Recognition of a WYL domain-containing protein by a helical minibinder

The site on this WYL domain-containing protein from Nitrospirota posed a problem of mixed chemistry. Its strands and loops presented aromatic and aliphatic side chains among arginines, lysines and carboxylates. A binder had to cover the nonpolar surface while compensating any charged group that it deprived of water.

The target had the sequence: MVTSYDIWQVVTNAIQETKIVMLSYRKQNGEIVSHQVVPIDILVRMRTDGRRVEYLFGHRLDFPFRERGGRTERSFLLEKILAIRATEHRFHPTEYVDLTSTQPRWFIPRKWAEQIKKVA

The starting design, a 76-residue minibinder, had the sequence: MDKELLKLFRKHPKQFLEALREAKNAKTPREAFAIISETANDIGGEDGEILYNELLYEFYKKYAKKIDEDPNFLYQ

Modelled complex:
Amino acid sequence: MVTSYDIWQVVTNAIQETKIVMLSYRKQNGEIVSHQVVPIDILVRMRTDGRRVEYLFGHRLDFPFRERGGRTERSFLLEKILAIRATEHRFHPTEYVDLTSTQPRWFIPRKWAEQIKKVA
Amino acid sequence: MDKELLKLFRKHPKQFLEALREAKNAKTPREAFAIISETANDIGGEDGEILYNELLYEFYKKYAKKIDEDPNFLYQ
Repeated sequence: MVTSYDIWQVVTNAIQETKIVMLSYRKQNGEIVSHQVVPIDILVRMRTDGRRVEYLFGHRLDFPFRERGGRTERSFLLEKILAIRATEHRFHPTEYVDLTSTQPRWFIPRKWAEQIKKVA
Repeated sequence: MDKELLKLFRKHPKQFLEALREAKNAKTPREAFAIISETANDIGGEDGEILYNELLYEFYKKYAKKIDEDPNFLYQ
């Protein structure tokens, strides 16, 4: 198992480096499954019972059931991520977010807009 | 509620009710989405994907046009 700090570090680096991640996730029944995810950001919220929770927002790429063109956006509760690593595969941020208009208020800092603008 | 949601409710009643309560009380669409997706991931498999699509459809109608018009909507 990994610590929350370790998960934050891997997610932060993967977002900044535009790398796809593989994560292992514990389901409610205890089963552990793997997902290939494009990491986009982290959300922190307070549940109504007062608990602070953290989510990885991203696009899940490993759908065996995607023949119908369903949405890929998913959230993963960080406390249920048992392992996460950046892969060697990169993604293009412009496939997932609009970087040409008002920028999102990113929780995880990144320089995606600058990265796609190439130095002349 | 359609037949597929009723079927999932019978299999996972506590998770389904908690997800509905939390999503209804969410302060933003981003938070509602997070709760729905968390519940679907907890259940997993085909049941999880069915729950995600059906429950997201119920809440997504509220925000579907905004999400389609602005890919950044969930990251505000």

All structures, and all gains or losses in binding, were computed rather than measured. Each mutant was made from, and compared with, the best design so far, called the working design.

1. Benchmarked against the starting design, N41D+Y60R+P71E+N72D ranked far lower for predicted binding. Binder Asn41, in helix 3, had hydrogen-bonded to the backbone of target Ser75, and binder Tyr60 to target Arg71. No reliable complex emerged, but repulsion was plausible: the mutations put an arginine near target Arg71 and carboxylates in the C-terminal loop, near target Asp98.

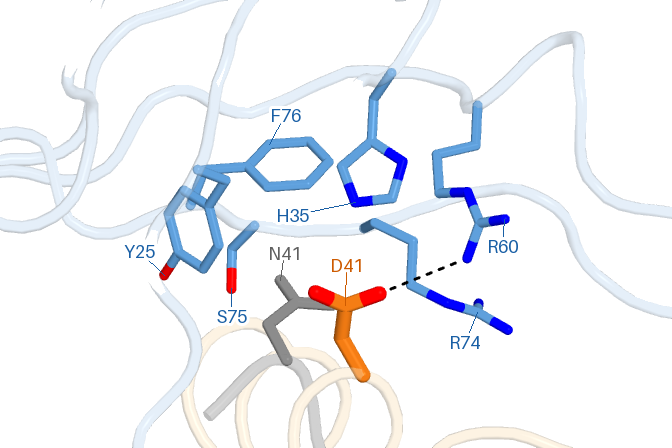
N41D is shown with the old side chain in gray, the new one in orange, and target residues including Tyr25, Ser75 and Phe76 in blue. Only one of the repeated predictions is pictured each time, with dashes for its possible hydrogen bonds; the text follows the consensus of the predictions, so the two can differ.

2. When H12Y+R30L+E38I+Y75W was modeled, the complex was greatly destabilized. In helix 3, binder Arg30 and Glu38 had formed salt bridges with target Asp41 and Arg47, respectively, which aliphatic side chains could not reproduce. Tryptophan may also have crowded the niche that binder Tyr75 had occupied among target Ile40, Phe57, Val97, Pro104 and Trp106. The new contacts remained uncertain.

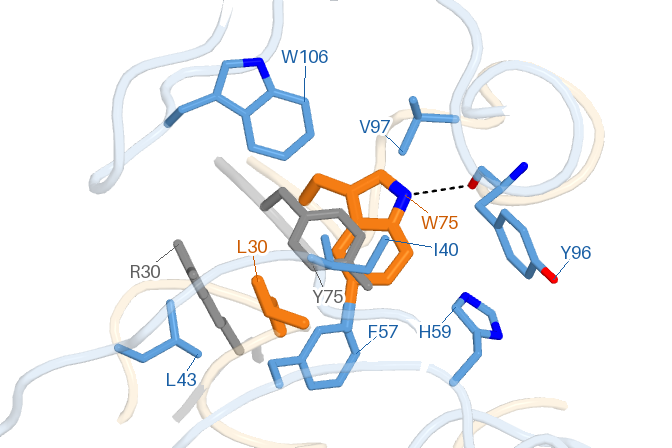
Y75W and R30L are shown with target Ile40, Leu43, Phe57 and Trp106.

3. Taken as a whole, E31H+F33W+D42L+P71D was expected to bind far less tightly than the working design. Binder Phe33 had rested against target Phe57, Glu73 and Arg74, while binder Asp42 had paired with target Lys80. The larger ring and the lost charge were possible liabilities, although the mutant could not be placed well enough to tell.

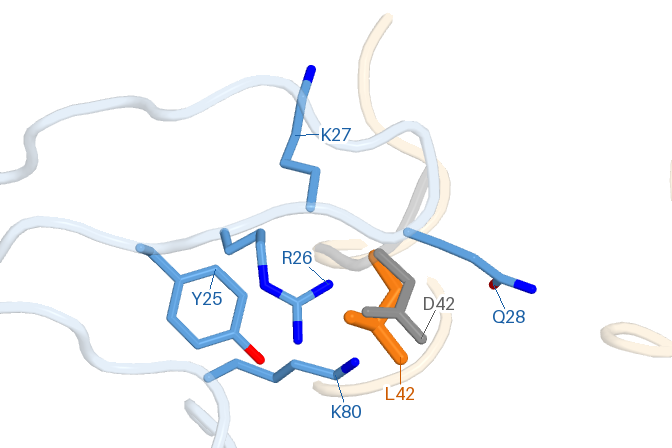
D42L is shown with target Tyr25, Gln28 and Lys80.

4. Against the working design, E22A+A34Y+I43T+E46R ranked lower for predicted binding. Alanine removed the salt bridge from binder Glu22, in helix 2, to target Arg45. Binder Ala34 had fitted against target Tyr55 and Phe57, where a phenol ring probably lacked room. No dependable geometry was available to confirm either explanation.

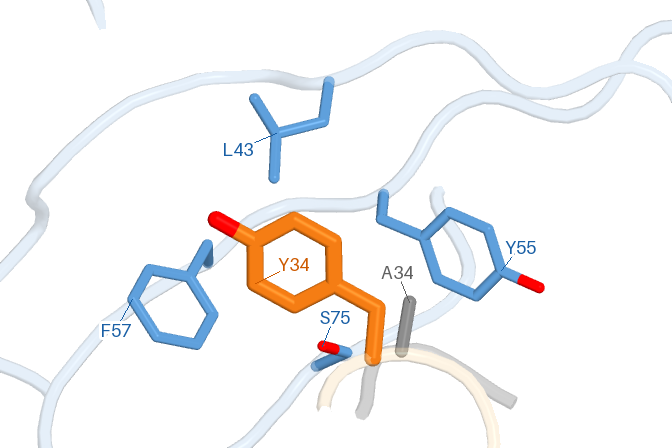
A34Y is shown with target Leu43, Tyr55, Phe57 and Ser75.

5. Modeling E22R+G45A+E49Q+L74E greatly destabilized the complex. Its arrangement was unresolved, but the old contacts suggested an electrostatic cost. Binder Glu22 became a cation beside target Arg45, binder Glu49 lost the charge that had paired it with target Arg60 and Arg74, and binder Leu74 became an anion beside target Glu73.

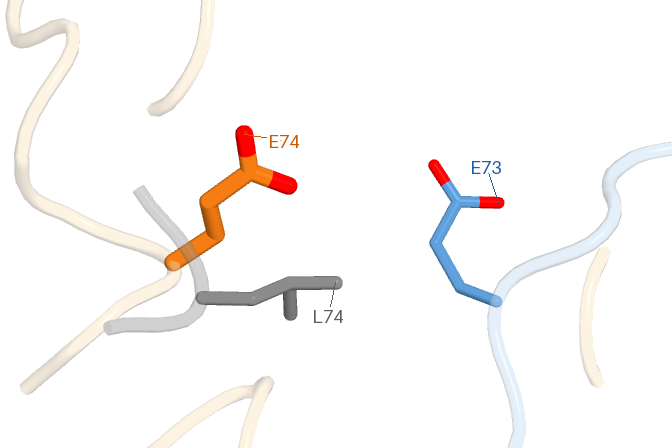
L74E, overlaid on the earlier design's pose, is shown with target Glu73.

6. The N41D+P71E+N72D+Y75E mutant was expected to bind much less tightly than the working design. In the binder's terminal loop, Asn72 had hydrogen-bonded to the backbone of target Asp98, and Tyr75 had occupied a largely nonpolar niche. Carboxylates there would presumably be repelled by Asp98 or costly to dehydrate, though no trustworthy structure was obtained.

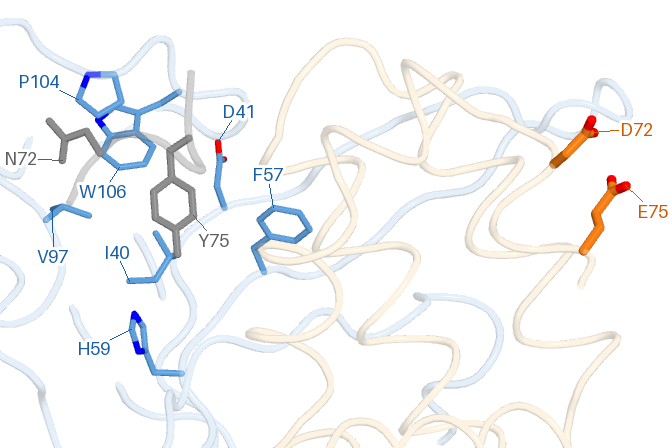
Y75E and N72D, overlaid on the earlier design's pose, are shown with target Phe57, Val97, Pro104 and Trp106.

7. Compared with the working design, E46A+Y60F+N72D+Y75D ranked far lower for computed binding. Binder Glu46 had made no lasting contact, whereas phenylalanine deprived binder position 60 of a hydroxyl near target Arg71. The binding mode was unclear, but the acidic replacements at binder positions 72 and 75 again suggested a mismatch with the surface around target Pro104.

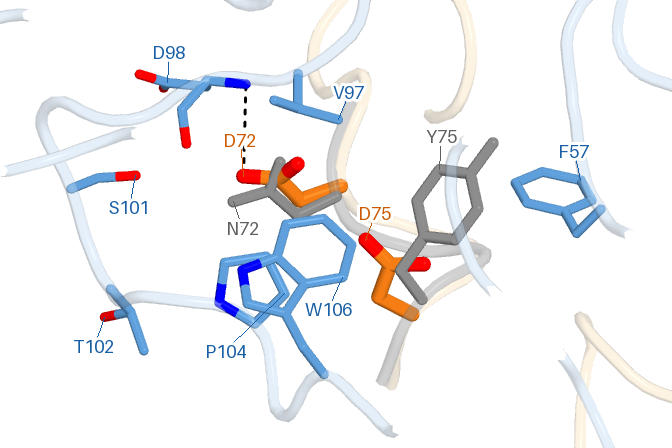
Y75D and N72D are shown with target Val97, Asp98, Pro104 and Trp106.

8. When E31Y+F33Y+S37Y+G45Y was modeled, the complex was destabilized. Binder Ser37 had held helix 3 close to a target strand, hydrogen-bonding to both the backbone and the side chain of target Ser75. Tyrosine carried its hydroxyl much farther out and may have obstructed that approach, although none of the new rings could be located reliably.

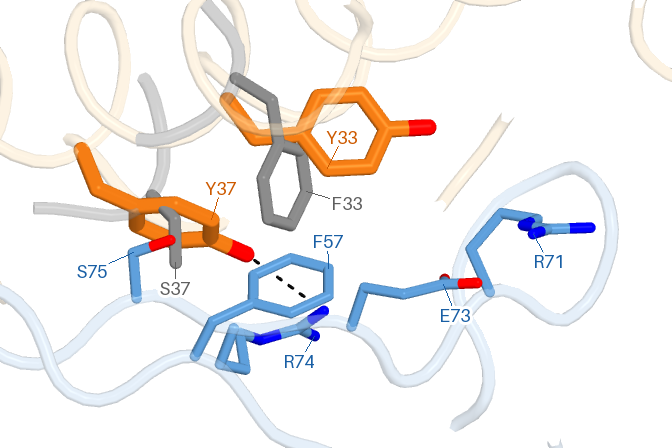
S37Y and F33Y are shown with target Phe57, Glu73, Arg74 and Ser75.

9. Taken together, the mutations D42S+E49R+N72Y+Y75W were predicted to weaken binding greatly. They removed the binder's acidic partners for target Lys80, Arg60 and Arg74, and introduced a cation near the latter pair. Larger side chains in the terminal loop may also have fitted poorly around target Pro104. With no convincing complex, these effects could not be separated.

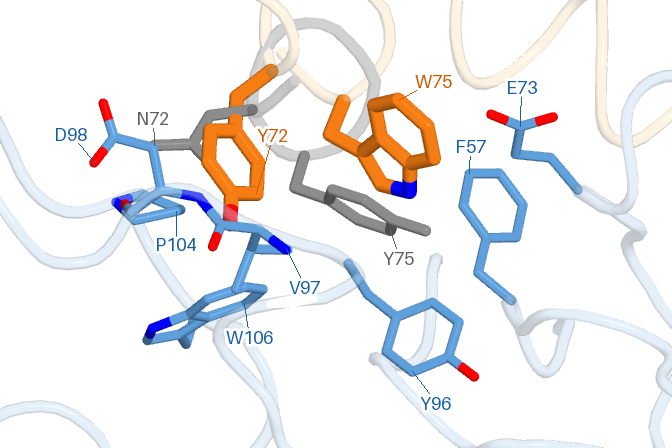
Y75W and N72Y, overlaid on the earlier design's pose, are shown with target Val97, Asp98, Pro104 and Trp106.

10. Benchmarked against the working design, S37N+D42N+N53D+D68E ranked far higher for predicted binding. The binder shifted, its Asn37 preserving hydrogen bonds to target Ser75 and reaching target Leu77. Binder positions 42 and 68 gave up their salt bridges to target Lys80 and Arg71, and position 53 still lacked a steady partner. Binder Arg30 and Ala34 lost backbone-mediated hydrogen bonds, but helix 2 gained: its Glu22 lay against target Arg47 and bonded to the backbone of target Thr48, which binder Asn25 also touched. This new seating may have outweighed the losses, though no single mutation could be credited. All four were carried forward.

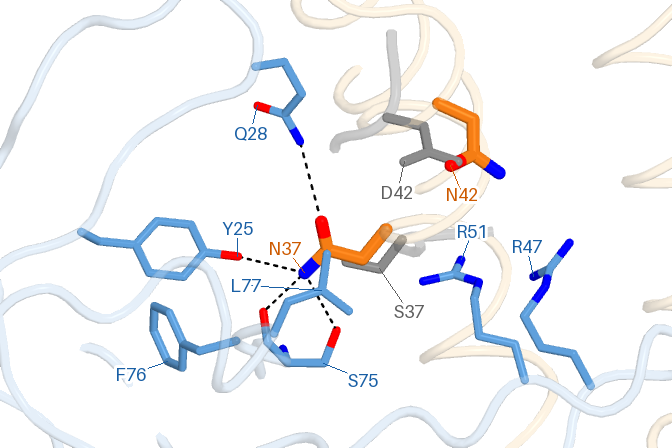
S37N and D42N are shown with target Gln28, Arg47, Ser75 and Leu77, the old binder overlaid on the new pose.

11. In the model of E22Q+N25S+F33E+Y57D, the complex was greatly destabilized. Binder Gln22 and Ser25 lost their predecessors' hold on the target segment from Arg45 to Thr48. The binder moved, and its Glu33 hydrogen-bonded to target Ser75 but lacked the old aromatic contact with target Phe57; binder Asp57 only grazed the target. The new bonds apparently did not repay these losses.

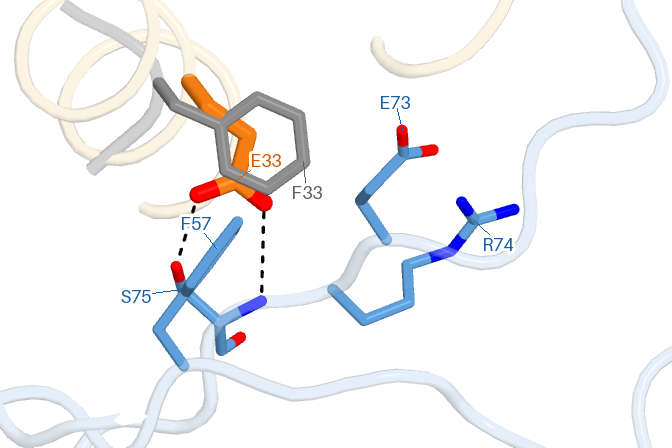
F33E is shown with target Phe57, Glu73, Arg74 and Ser75.

12. The N37S+E38D+N72D+Y75D mutant was expected to bind far less tightly than the working design. It restored binder Ser37 and shortened the acid that had bridged target Arg45 and Arg47. Although its placement was indeterminate, it also repeated the loop aspartates of mutant 7, again plausibly at the expense of packing against target Pro104 and Trp106.

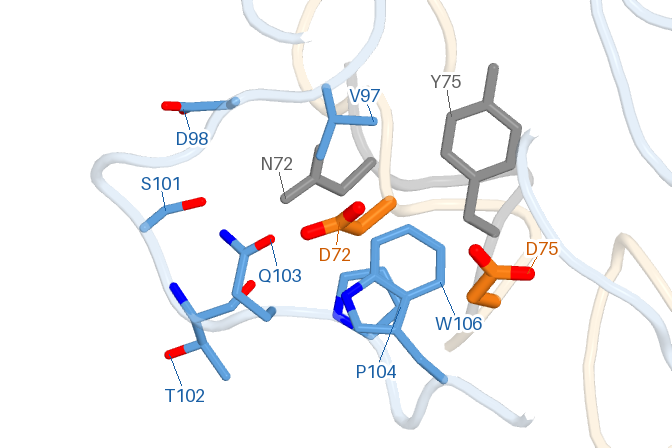
N72D and Y75D, overlaid on the earlier design's pose, are shown with target Asp98, Thr102, Pro104 and Trp106.

13. Against the working design, R30H+E31M+E38D+D53Q ranked far lower for predicted binding. Binder Asp38 kept its bonds to target Arg45, Arg47 and Tyr55, binder Met31 lay against target Leu43 and Arg45, and binder Gln53 made only glancing contact. However, binder His30 lacked the salt bridge to target Asp41, and a shift cost binder Glu22 its hydrogen bonds to target Thr48. Part of the penalty may therefore have arisen away from the mutations.

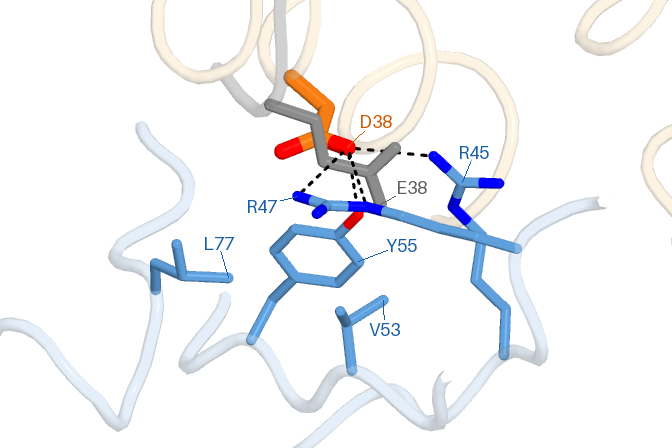
E38D is shown with target Arg45, Arg47 and Tyr55.

14. When E22T+N37F+E49R+P71Q was modeled, the complex was greatly destabilized. Only the old contacts offered guidance. Threonine could not replace the salt bridges of binder Glu22, phenylalanine lacked the amide that binder Asn37 had offered target Ser75, and arginine reversed the charge facing target Lys27. Any of these could have contributed.

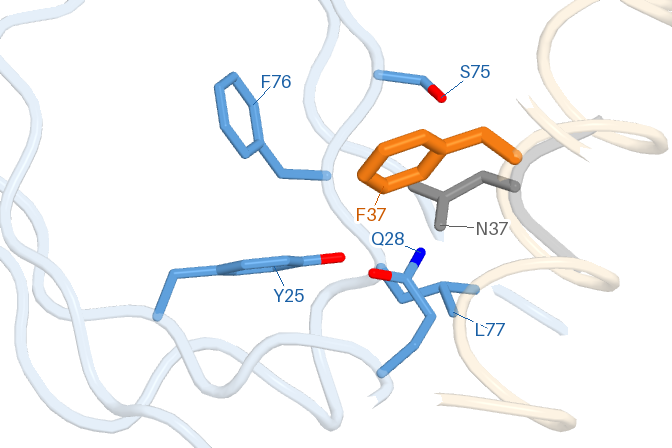
N37F, overlaid on the earlier design's pose, is shown with target Ser75, Phe76 and Leu77.

15. Taken as a whole, I35F+E38P+L56M+I67Y was predicted to bind much less tightly than the working design. Proline removed the carboxylate serving target Arg45, Arg47 and Tyr55 and, lacking an amide hydrogen, may have distorted helix 3. Binder Ile35, which had leaned on target Arg45, was also enlarged. No well-defined complex resulted.

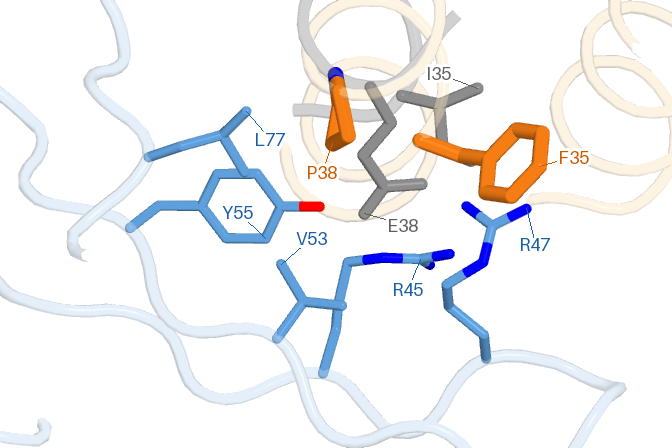
E38P and I35F, overlaid on the earlier design's pose, are shown with target Arg45, Arg47 and Tyr55.

16. Compared with the working design, F33Y+I35Y+E49I+P71V ranked far lower for computed binding. Binder Glu49 had paired with target Lys27 and bonded to the backbone of target Gln28 and Asn29, roles that an isoleucine side chain could not fill. The tyrosines may have crowded target Phe57 and Arg45, but their positions were uncertain.

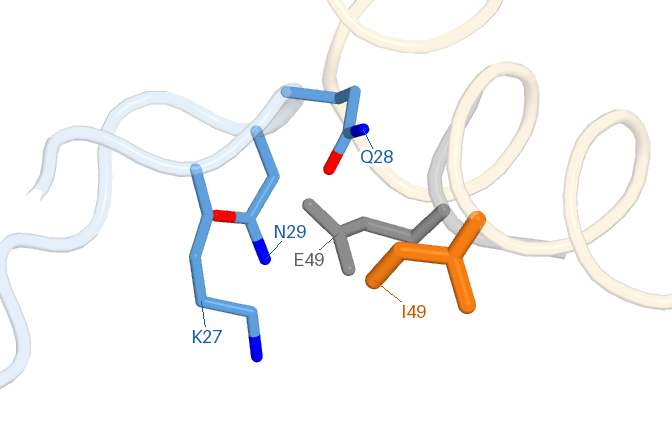
E49I, overlaid on the earlier design's pose, is shown with target Lys27, Gln28 and Asn29.

17. Modeling N42D+D47E+N72D+Y75D greatly destabilized the complex. Binder Asn42 and Asp47 had made little or no contact, whereas binder Asn72 had hydrogen-bonded to target Asp98, Ser101 and Thr102, and binder Tyr75 to target His59. Suspicion thus fell again on the loop aspartates, though no secure structure confirmed it.

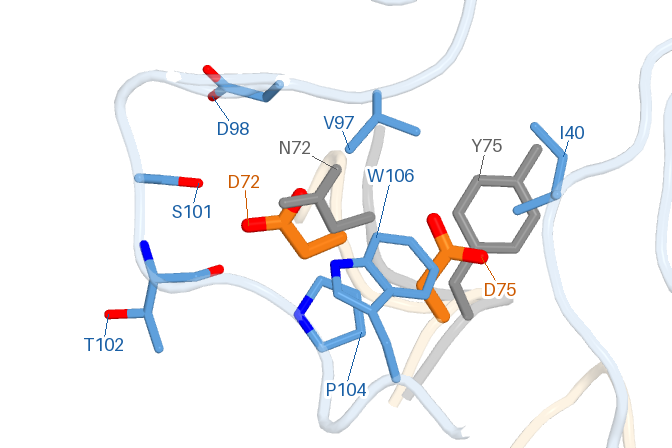
Y75D and N72D, overlaid on the earlier design's pose, are shown with target Asp98, Ser101, Thr102 and Trp106.

18. The N25A+N41D+Y52L+A64G mutant was expected to bind more tightly than the working design. Binder position 41 exchanged contacts with target Leu77 and Lys80 for a hydrogen bond to target Tyr25 and a backbone-to-backbone bond with target Gln28. Binder Ala25 and Leu52 only brushed the target, and Gly64 had no steady partner. Elsewhere, binder Glu31 gained a salt bridge to target Arg45 and binder Ala34 regained target Phe57, while binder Asn37 kept its bond to the backbone of target Ser75 but lost that to the side chain. The gains presumably prevailed, and all four mutations were carried forward. N41D had also appeared in mutants 1 and 6, whose losses therefore probably reflected their other mutations or the earlier binding geometry.

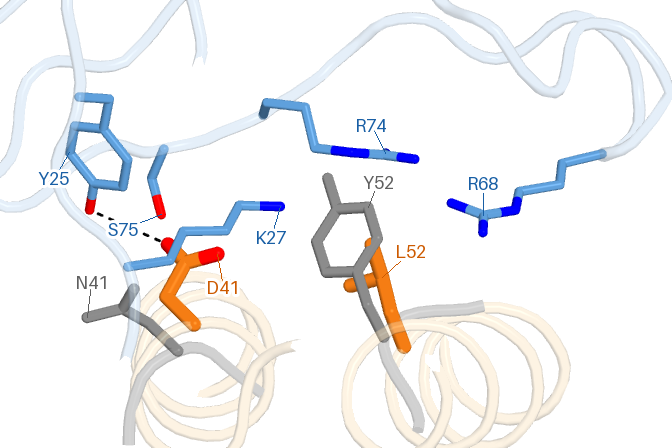
N41D and Y52L are shown with target Tyr25, Arg68 and Arg74, the old binder overlaid on the new pose.

19. Benchmarked against the working design, A34W+N37W+N42L+Y60R ranked far lower for predicted binding. Binder Ala34 and Asn37 had sat close against the target's strands, where indole rings probably could not fit. Binder Asn42 and Tyr60 had hydrogen-bonded to target Lys80 and Glu73, respectively, so polar contacts were also at stake. The mutant found no clear position on the target.

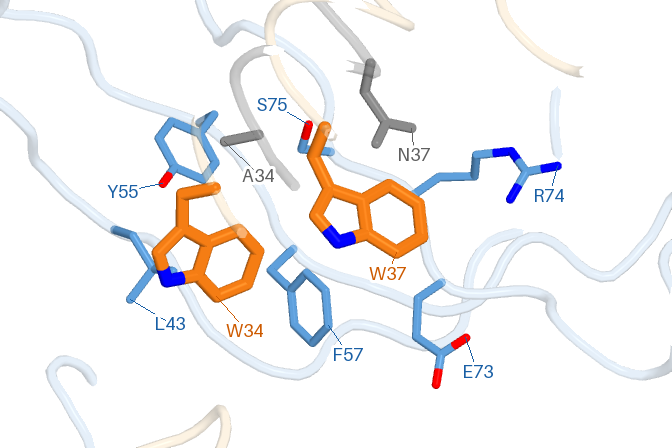
N37W and A34W are shown with target Tyr55, Phe57, Arg74 and Ser75.

The best design overall was mutant 18, which carried N25A+S37N+N41D+D42N+Y52L+N53D+A64G+D68E. It ranked far above the start for predicted binding, and its interface was modeled with confidence.

Its sequence was: MDKELLKLFRKHPKQFLEALREAKAAKTPREAFAIINETADNIGGEDGEILLDELLYEFYKKYGKKIEEDPNFLYQ

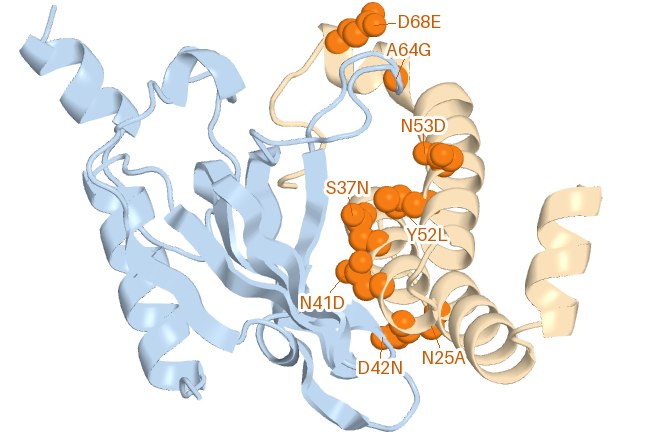
The final complex is shown with the target in pale blue, the binder in pale orange, and side chains that differ from the start as orange spheres.

Because mutations always came in groups, preferences at single positions remained inferences. The predictions favored a closely fitting helix 3, with binder Phe33 and a small Ala34 against the patch formed by target Phe57 and Tyr55, and a compact polar residue at binder position 37 bonding to target Ser75. In the binder's terminal loop, they favored a neutral Asn72 beside target Asp98 and Tyr75 in the niche by target Pro104 and Trp106.

Around this core, the predictions favored complementary charges and hydrogen bonds: binder Glu22, Glu31 and Glu38 at target Arg45 and Arg47, binder Arg30 at target Asp41, binder Glu49 and Asp53 toward target Lys27 and Arg68, and binder Asp41 at target Tyr25. They disfavored mutants that put aromatic rings at binder positions 34, 35 or 37, proline in helix 3, or carboxylates at positions 72 and 75, and those that removed or reversed the charges at positions 22, 30, 38 and 49.